# Computed mutants of a minibinder against a Terasakiella transcriptional regulator

## The target and its site

The target is a transcriptional regulator from Terasakiella; the sequence used here may be only one domain of it. The binder is a minibinder of 80 residues.

Target sequence: MAQIERMRPPSHPGEALKAMVIDPRNIQVSELADAIEMSRKTVSQILNGKARMTPTTASKIARALNISPTPWVNMQTALDVYEAEQELRQWKPGKVWPEENTTA

Starting design sequence: QNPYSQEEYEELLLGDEELISKAKKKGLSDEEIKRVIRRMAKVASRDKTPEEAQAFAHVVVNIYPTPESMERYLEKKLAQ

The two are predicted to dock like this:
Amino acid sequence: MAQIERMRPPSHPGEALKAMVIDPRNIQVSELADAIEMSRKTVSQILNGKARMTPTTASKIARALNISPTPWVNMQTALDVYEAEQELRQWKPGKVWPEENTTA
Amino acid sequence: QNPYSQEEYEELLLGDEELISKAKKKGLSDEEIKRVIRRMAKVASRDKTPEEAQAFAHVVVNIYPTPESMERYLEKKLAQ
Repeated sequence: MAQIERMRPPSHPGEALKAMVIDPRNIQVSELADAIEMSRKTVSQILNGKARMTPTTASKIARALNISPTPWVNMQTALDVYEAEQELRQWKPGKVWPEENTTA
Repeated sequence: QNPYSQEEYEELLLGDEELISKAKKKGLSDEEIKRVIRRMAKVASRDKTPEEAQAFAHVVVNIYPTPESMERYLEKKLAQ
């Protein structure tokens, strides 16, 4: 519980990709967008954290950059779960199934 | 500030089967893999989340052609 309170929010994968790969390698948004057959607007929104990086988009980008899509998909998933948990902070289910026990 | 230790990041990266497979395909020995992972974990423990650490590691292993080039890059990062 206390450790959860001190955890940093997950990064947006688009922003991370921009910082780790796009900017250091001087890749233009237009070049990436053309390479993966997506609009400049959509790619820019993803790289600036304004839109989700879907698994399909992550896979297209990963192929163009010769990297694995998996860590980028995982990063988006972590962010999605974090945002869902923030939304549900005051919510409780109507029932919680207890841990399985064994009556021997 | 970062809740995860270097050792925890090392375990995370050693458990990333895709990362290990890629390093082996590039010809890194088990010893070279452990050495590169230790340095990546040290960099990651300074300022990265677990997810960022995995993404960072995949970038390093994919972009740099040899363990020497990976380590040179990582030493440069650590000196910053």

The site has two characters. Near the target's N-terminus, a loop offers the positive charge of R8 and the polar S11. Beside it lies a largely nonpolar surface that includes M20, V21, I67, P71, W72, M75 and A78, with R25, S68 and N74 as polar points.

The starting design covers this site mainly with its helix 4. There, the binder's E52 forms a salt bridge with R8 and a hydrogen bond to S11, while E51, A55, F56, H58, V59, N62 and I63 pack along the rest. Outside that helix, the backbone of D47 hydrogen bonds to R8, and E18 on helix 2 hydrogen bonds to S68.

Structures and binding effects are computed here, not measured, and however plausible they look, they remain predictions. Each mutant is built from the parent, meaning the best-predicted design so far, and its mutations are kept only if it becomes the new parent.

## The middle and end of helix 4

The first mutant combines A55L and I63L. In the parent, A55 packs on the target's P71 and W72, and I63 packs on R25. The predicted outcome is a large loss of affinity, so the parent stays. Neither leucine settles into a position the model trusts, leaving no new contacts to interpret. Leucine is bulkier than alanine and may crowd the surface at 55, but this pair cannot show which mutation does the harm.

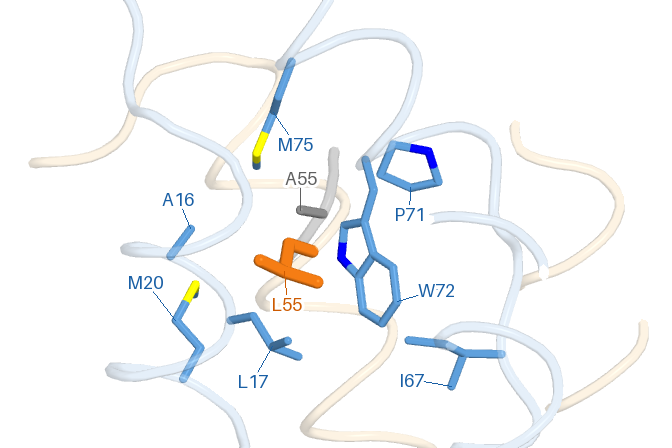
A55L, with the old side chain in gray, the new one in orange and target residues, including P71, W72 and M75, in blue. These views use one predicted model apiece and draw its polar contacts as dashes; the text follows the consensus of the predictions, so the two can differ.

The next mutant carries E52I and Q54E. E52 holds R8 through a salt bridge, hydrogen bonds to S11 and packs on S11 and M75; Q54 only grazes P71 and N74. The model expects binding to fall, and the parent is kept. Both new side chains are placed without confidence. A likely reason is that isoleucine, uncharged and nonpolar, cannot replace the salt bridge, though the share due to Q54E is unknown.

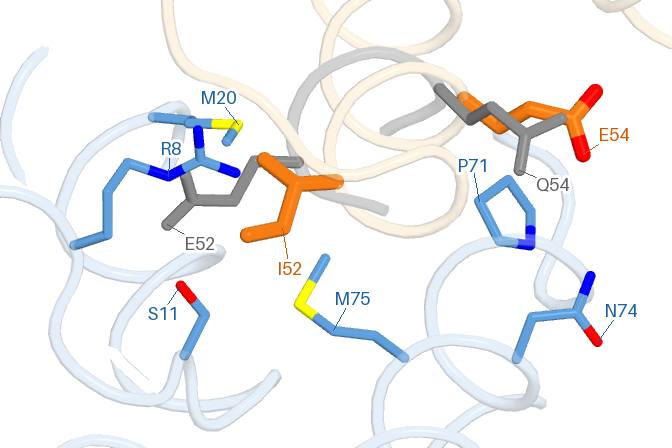
E52I and Q54E, drawn with target residues including R8, S11, P71 and N74.

N62T and I63W come together in the following mutant. N62 packs on the target's I67, and I63 on R25. Relative to the parent, this mutant is predicted to be an equivalent binder, and the parent does not change. T62 keeps the contact with I67, while W63 packs on V21, R25, L65 and I67 and hydrogen bonds to the backbone of L65. Why so many added contacts bring no predicted gain is not clear from the structure.

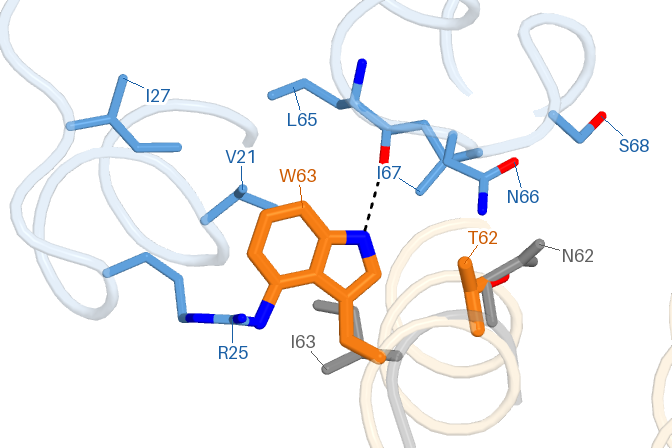
I63W and N62T, drawn with target residues including V21, R25, L65 and I67.

A55L is then tested alone, replacing the small side chain that packs on P71 and W72. The mutant's predicted affinity for the target decreases sharply, and the parent remains. The leucine again has no reliable position. This single mutation is therefore enough for a large predicted loss, probably because the added bulk does not fit here; what I63L contributed earlier stays open.

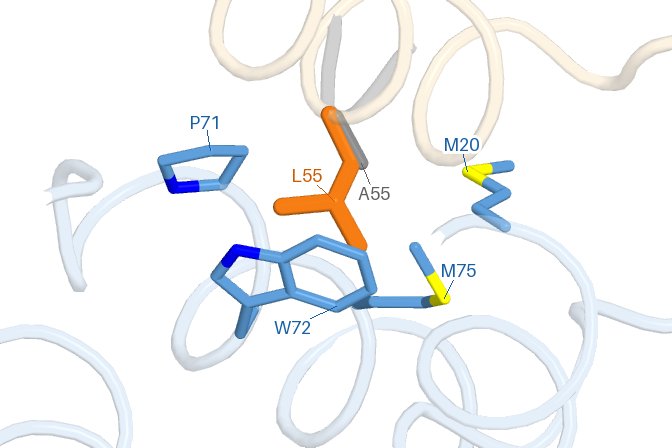
A55L laid onto the pose of the earlier design, with target residues M20, P71, W72 and M75.

## The loop before helix 4

T49Y changes a loop residue just ahead of helix 4. In the parent, T49 makes only slight contact with the target's R8. The predicted effect is favorable for binding, and T49Y is carried into the new parent. Y49 packs on R6, R8 and P10, and its side chain hydrogen bonds to the backbone of M7 and R8. A55 loses its contact with P71. The large aromatic ring, with its polar hydroxyl, probably suits this mix of arginine, proline and exposed backbone better than a small threonine.

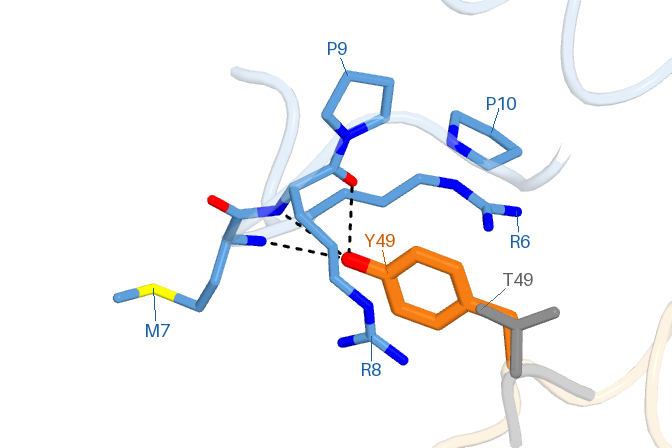
T49Y, drawn with target residues R6, M7, R8, P9 and P10.

## Helix 2 and both ends of helix 4

The next mutant pairs E18K on helix 2 with I63V on helix 4. E18 hydrogen bonds to the target's S68, and I63 now packs on V21 and R25. The predicted outcome is a loss of affinity, and the parent stands. K18 finds no lasting partner on the target, and V63 keeps only a faint contact with R25. Both changes remove contacts, the smaller valine plausibly through lost reach, so the loss cannot be assigned to either.

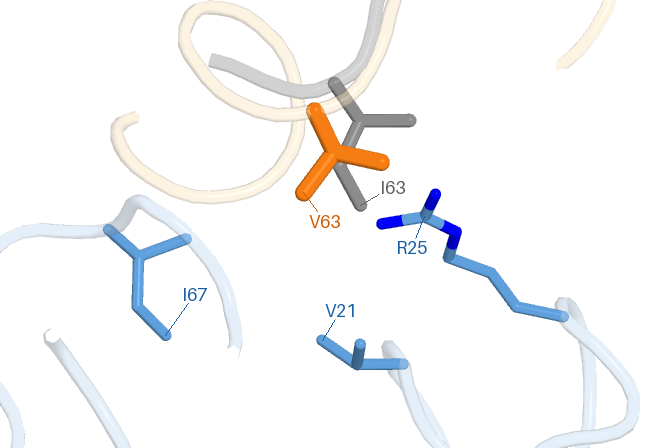
I63V, drawn with target residues V21, R25 and I67.

N2H and E51L follow as a pair. N2, near the binder's N-terminus, has no lasting contact, whereas E51 in this parent forms a salt bridge with R6 and packs on N74, M75 and A78. For this mutant the model expects weaker binding, and the parent is retained. H2 gains packing on M7, and L51 still packs on N74 and M75, but the salt bridge is gone, as are Y49's hydrogen bonds and the one from the D47 backbone. Losing the negative charge opposite R6 is a plausible cause, though N2H is not separated from it.

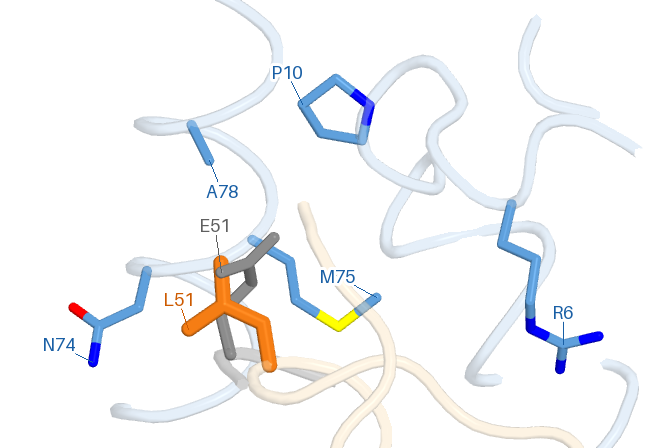
E51L, drawn with target residues R6, P10, N74, M75 and A78.

E51G strips the same position of its side chain, and with it the means to bridge R6 and pack on N74, M75 and A78. Relative to the parent, this makes a far poorer binder by prediction, so the parent is unchanged. G51 merely brushes P71 and M75, and Y49 loses its packing on R6 and its hydrogen bond to the backbone of M7. With no side chain, glycine offers neither charge nor reach, which likely explains the drop.

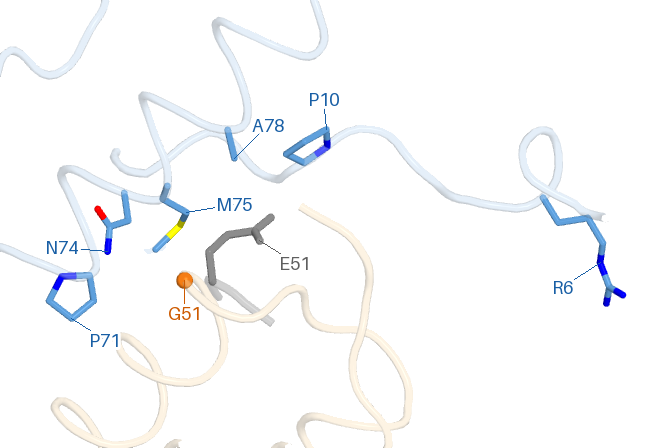
E51G, drawn with target residues including R6, N74, M75 and A78.

I63R puts a long, positively charged side chain where isoleucine packs on V21 and R25. The mutant's predicted affinity increases by a large margin, and I63R joins the parent. R63 hydrogen bonds to the backbone of M20, and E18 adds a hydrogen bond to T70. At the same time, E52 stops packing on M75, F56 on M20 and V59 on V21. Arginine can make a polar contact that isoleucine cannot, but the contacts alone do not explain so large a gain.

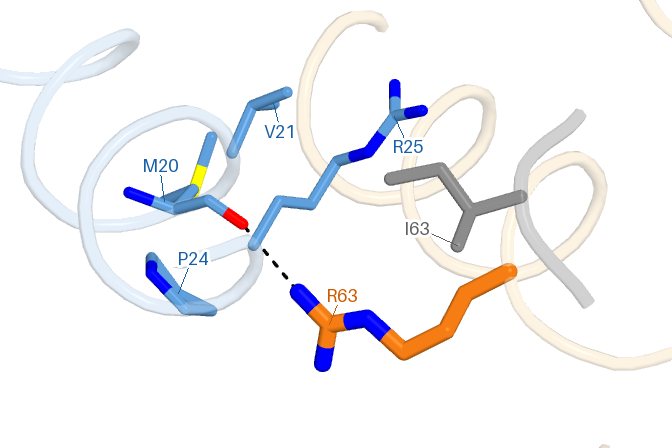
I63R, drawn with target residues M20, V21, P24 and R25.

## Helix 2 and the loop at position 49

E18S shortens the helix 2 residue that now hydrogen bonds to both S68 and T70. The predicted effect is unfavorable for binding, and the parent is kept. S18 only skims S68 and forms neither hydrogen bond. Serine is polar but probably too short to reach as glutamate does.

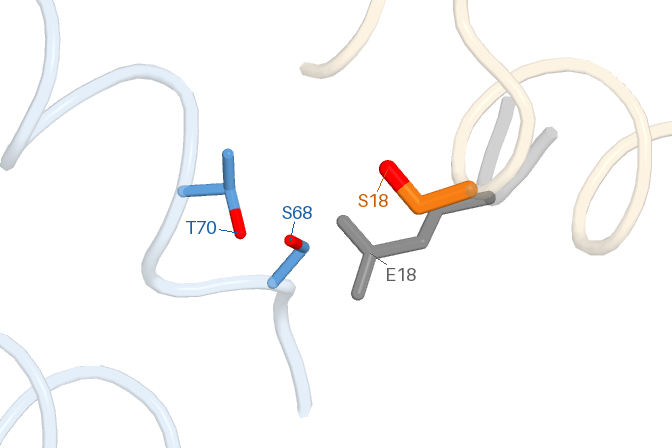
E18S, drawn with target residues S68 and T70.

Y49Q and R63L are made together. Y49 packs on R6, R8 and P10 and hydrogen bonds to the backbone of M7 and R8; R63 hydrogen bonds to the backbone of M20. The predicted outcome is reduced affinity, with no change of parent. Q49 hydrogen bonds to R6 and to the backbone of P9 and packs on R8, while L63 packs on V21, N66 and I67. However, E52 loses its salt bridge with R8 and its hydrogen bond to the S11 backbone. Glutamine lacks tyrosine's aromatic ring, which may matter, but the two mutations cannot be told apart.

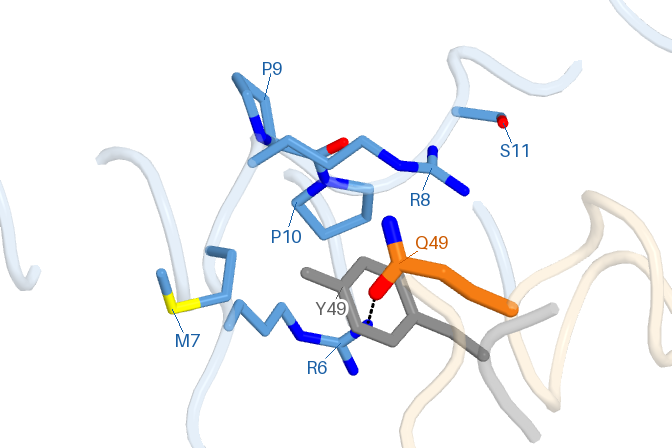
Y49Q, drawn with target residues including R6, R8, P9 and P10.

Y49T returns the loop position to its original threonine, now in the presence of R63. At stake are the packing on R6, R8 and P10 and the two hydrogen bonds to backbone. The model expects binding to fall steeply, and the parent keeps Y49. T49 has little more than a passing contact with R6, and E52 loses its hydrogen bond to the backbone of S11. Threonine is probably too small to span this surface.

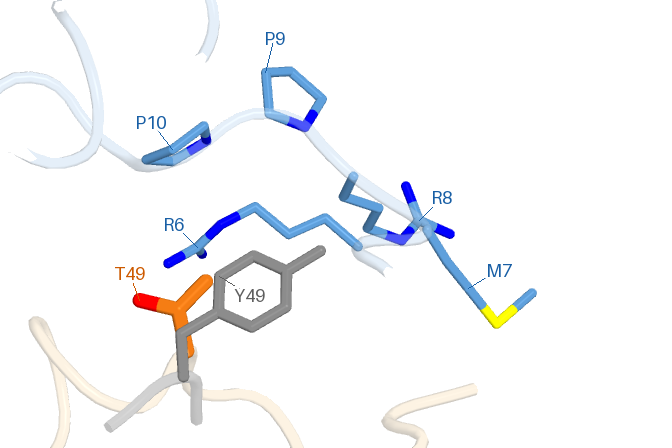
Y49T, drawn with target residues R6, M7, R8, P9 and P10.

## Along helix 4

H58Y and N62E lie one turn apart on helix 4. H58 packs on P71, and N62 makes only marginal contact with I67. Relative to the parent, this mutant is predicted to be a better binder, and both mutations enter the new parent. Y58 packs on S68 and P71, while E62 packs on I67 and hydrogen bonds to the backbone of S68. Elsewhere, Y4 reaches I4 and F56 regains M20. A larger aromatic ring and a longer polar side chain may each help, but their shares are unknown.

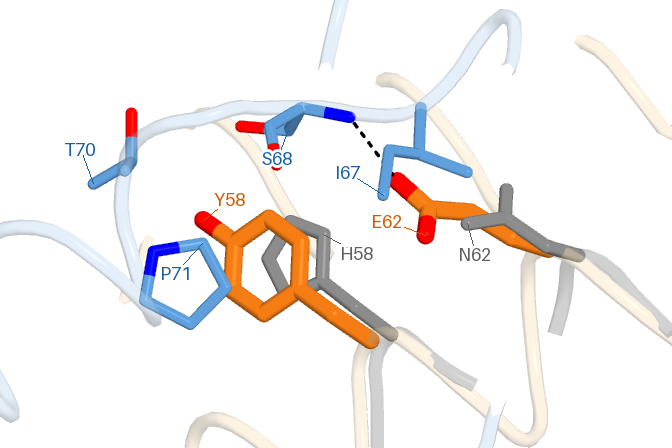
H58Y and N62E, drawn with target residues I67, S68, T70 and P71.

E51K and V59L are combined next. E51 bridges R6 and packs on M75 and A78; V59 packs on M20 and W72. The mutant's predicted affinity drops heavily, and the parent is untouched. K51 packs on N74, M75 and A78, and L59 touches M20, V21, I67 and W72, yet the binder's pose shifts and the hydrogen bonds from E18 to S68 and from the D47 backbone to R8 disappear. Lysine brings a positive charge near the positive R6, a likely source of repulsion, though V59L may share the blame.

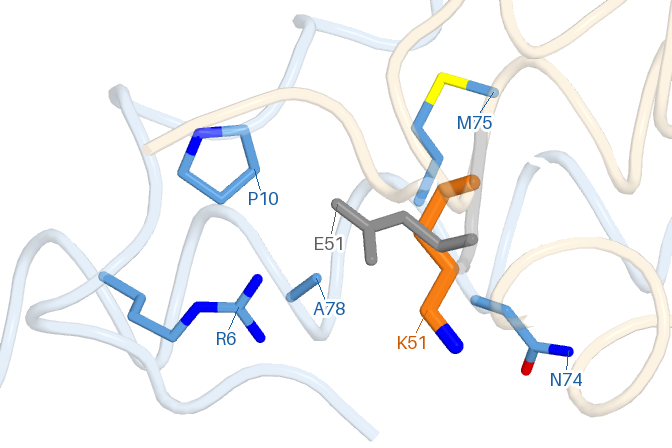
E51K, drawn with target residues R6, P10, N74, M75 and A78.

## Helix 2 again, and helix 5

K22M replaces a helix 2 lysine that packs on S68. The predicted effect is neutral for binding, and the parent stays in place. M22 has no lasting contact with the target, which suggests that K22's touch on S68 contributes little.

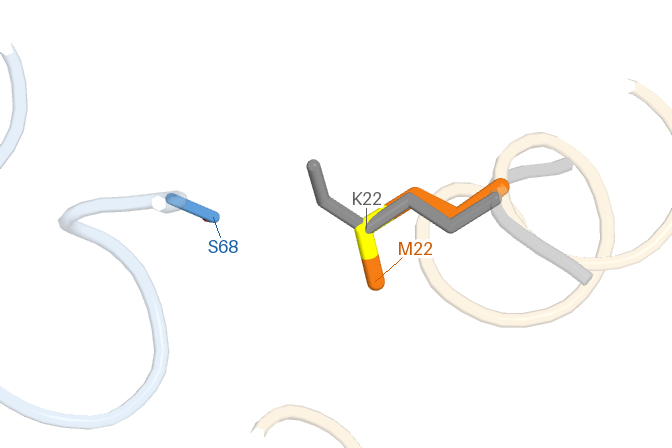
K22M, drawn with target residue S68.

E18D keeps the negative charge but shortens the side chain that hydrogen bonds to S68 and T70. The predicted outcome is a loss of affinity, leaving the parent as it was. D18 makes no durable contact, and Y4 loses its packing on M1 and I4. Since the charge is unchanged, the shorter reach is the likelier reason.

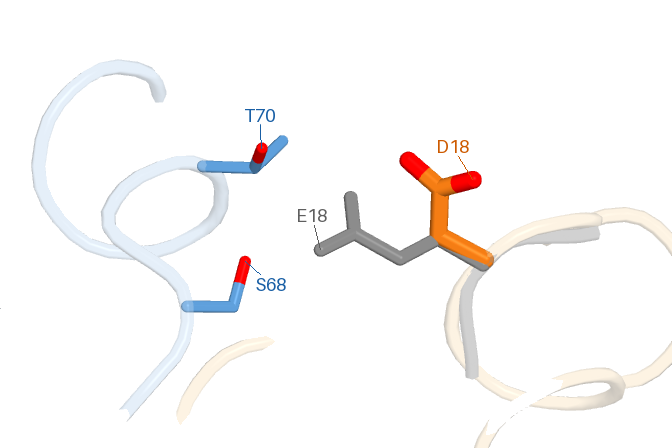
E18D, drawn with target residues S68 and T70.

Y73A trims a helix 5 residue that has no lasting contact with the target. The model expects binding to hold, and the parent is not replaced. A73 is equally remote from the target, and although Y4 stops packing on I4, the prediction hardly moves. A residue outside the interface would be expected to matter little.

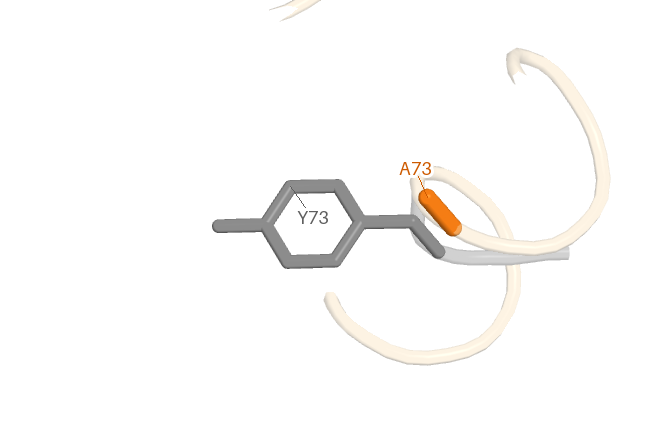
Y73A, with no target residue close enough to be drawn.

## The start of helix 4, and helix 3

E51D keeps the charge of the residue that bridges R6 and packs on M75 and A78, on a shorter side chain. Relative to the parent, it makes a poorer binder by prediction, so E51 remains. D51 still bridges R6 and packs on A78, but its contact with M75 is gone, and Y49 loses its packing on P10 and its hydrogen bond to the backbone of R8. Q54 gains contacts with P71 and N74 without making up the difference. Charge alone therefore seems insufficient; length probably counts too.

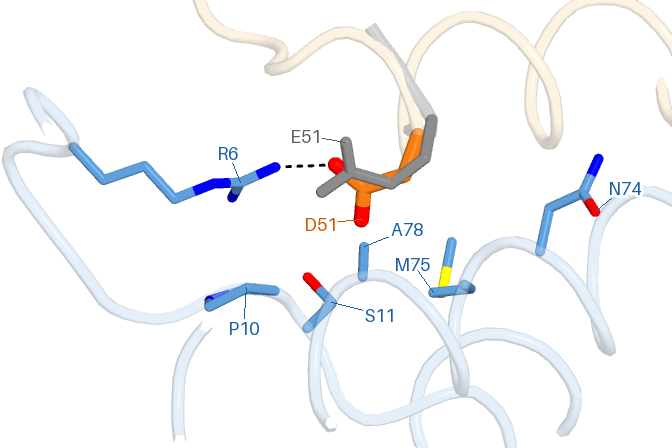
E51D, drawn with target residues including R6, N74, M75 and A78.

E32D and A41G both fall on helix 3, where neither original residue has a lasting contact with the target. The mutant's predicted affinity is maintained, and the parent stands. D32 and G41 make no lasting contact either, in keeping with positions away from the interface.

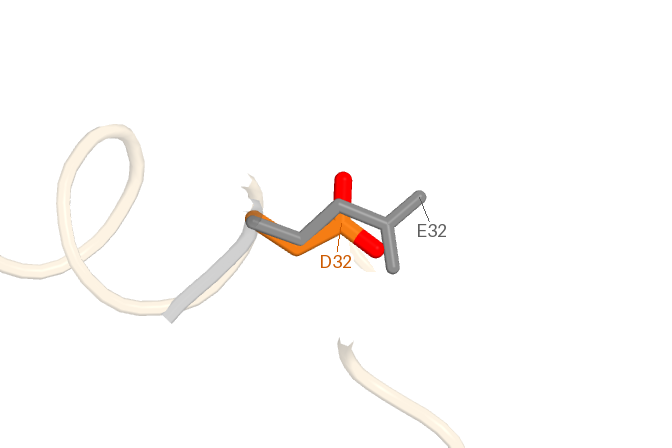
E32D, with no target residue close enough to be drawn.

## The overall best design

The best design is the parent that carries T49Y, I63R, H58Y and N62E. It is predicted to bind far better than the starting design, and its modelled interface is confident.

Final design sequence: QNPYSQEEYEELLLGDEELISKAKKKGLSDEEIKRVIRRMAKVASRDKYPEEAQAFAYVVVERYPTPESMERYLEKKLAQ

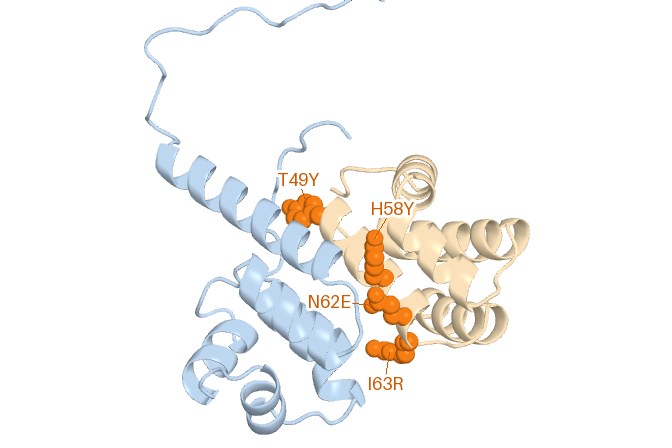
The whole final complex, with the target in pale blue, the binder in pale orange and the side chains that differ from the start as orange spheres.

## What this target wants from a binder

The predictions favor a binder that meets the target's arginine-rich loop with negative charge and an aromatic ring. At position 49, tyrosine is preferred: it spans R6, R8 and P10, and going back to threonine is costly. Glutamine also does worse there, though only tested alongside R63L.

Position 51 wants glutamate, for both its charge toward R6 and its length. Glycine and aspartate each lower predicted binding on their own, and leucine and lysine do so in pairs. E52, which faces R8 and S11, also appears worth keeping, but its one replacement came with Q54E.

On helix 2, position 18 calls for glutamate, long enough to hydrogen bond to S68 and T70; serine and aspartate both fall short. Position 55, against W72, needs a small residue such as alanine, and leucine there is strongly disfavored.

Toward the end of helix 4, arginine at 63 is strongly favored, for reasons the contacts only partly show. Tyrosine at 58 and glutamate at 62 are favored as a pair, with their separate merits untested.

What to avoid is bulk at 55, shortened side chains at 18 and 51, and, more tentatively, positive charge near R6. More contact is no guarantee either, as tryptophan at 63 shows in its pairing with N62T. Positions 22 and 73 tolerate the changes tried, as do 32 and 41 when changed together, which may leave them free to serve other needs.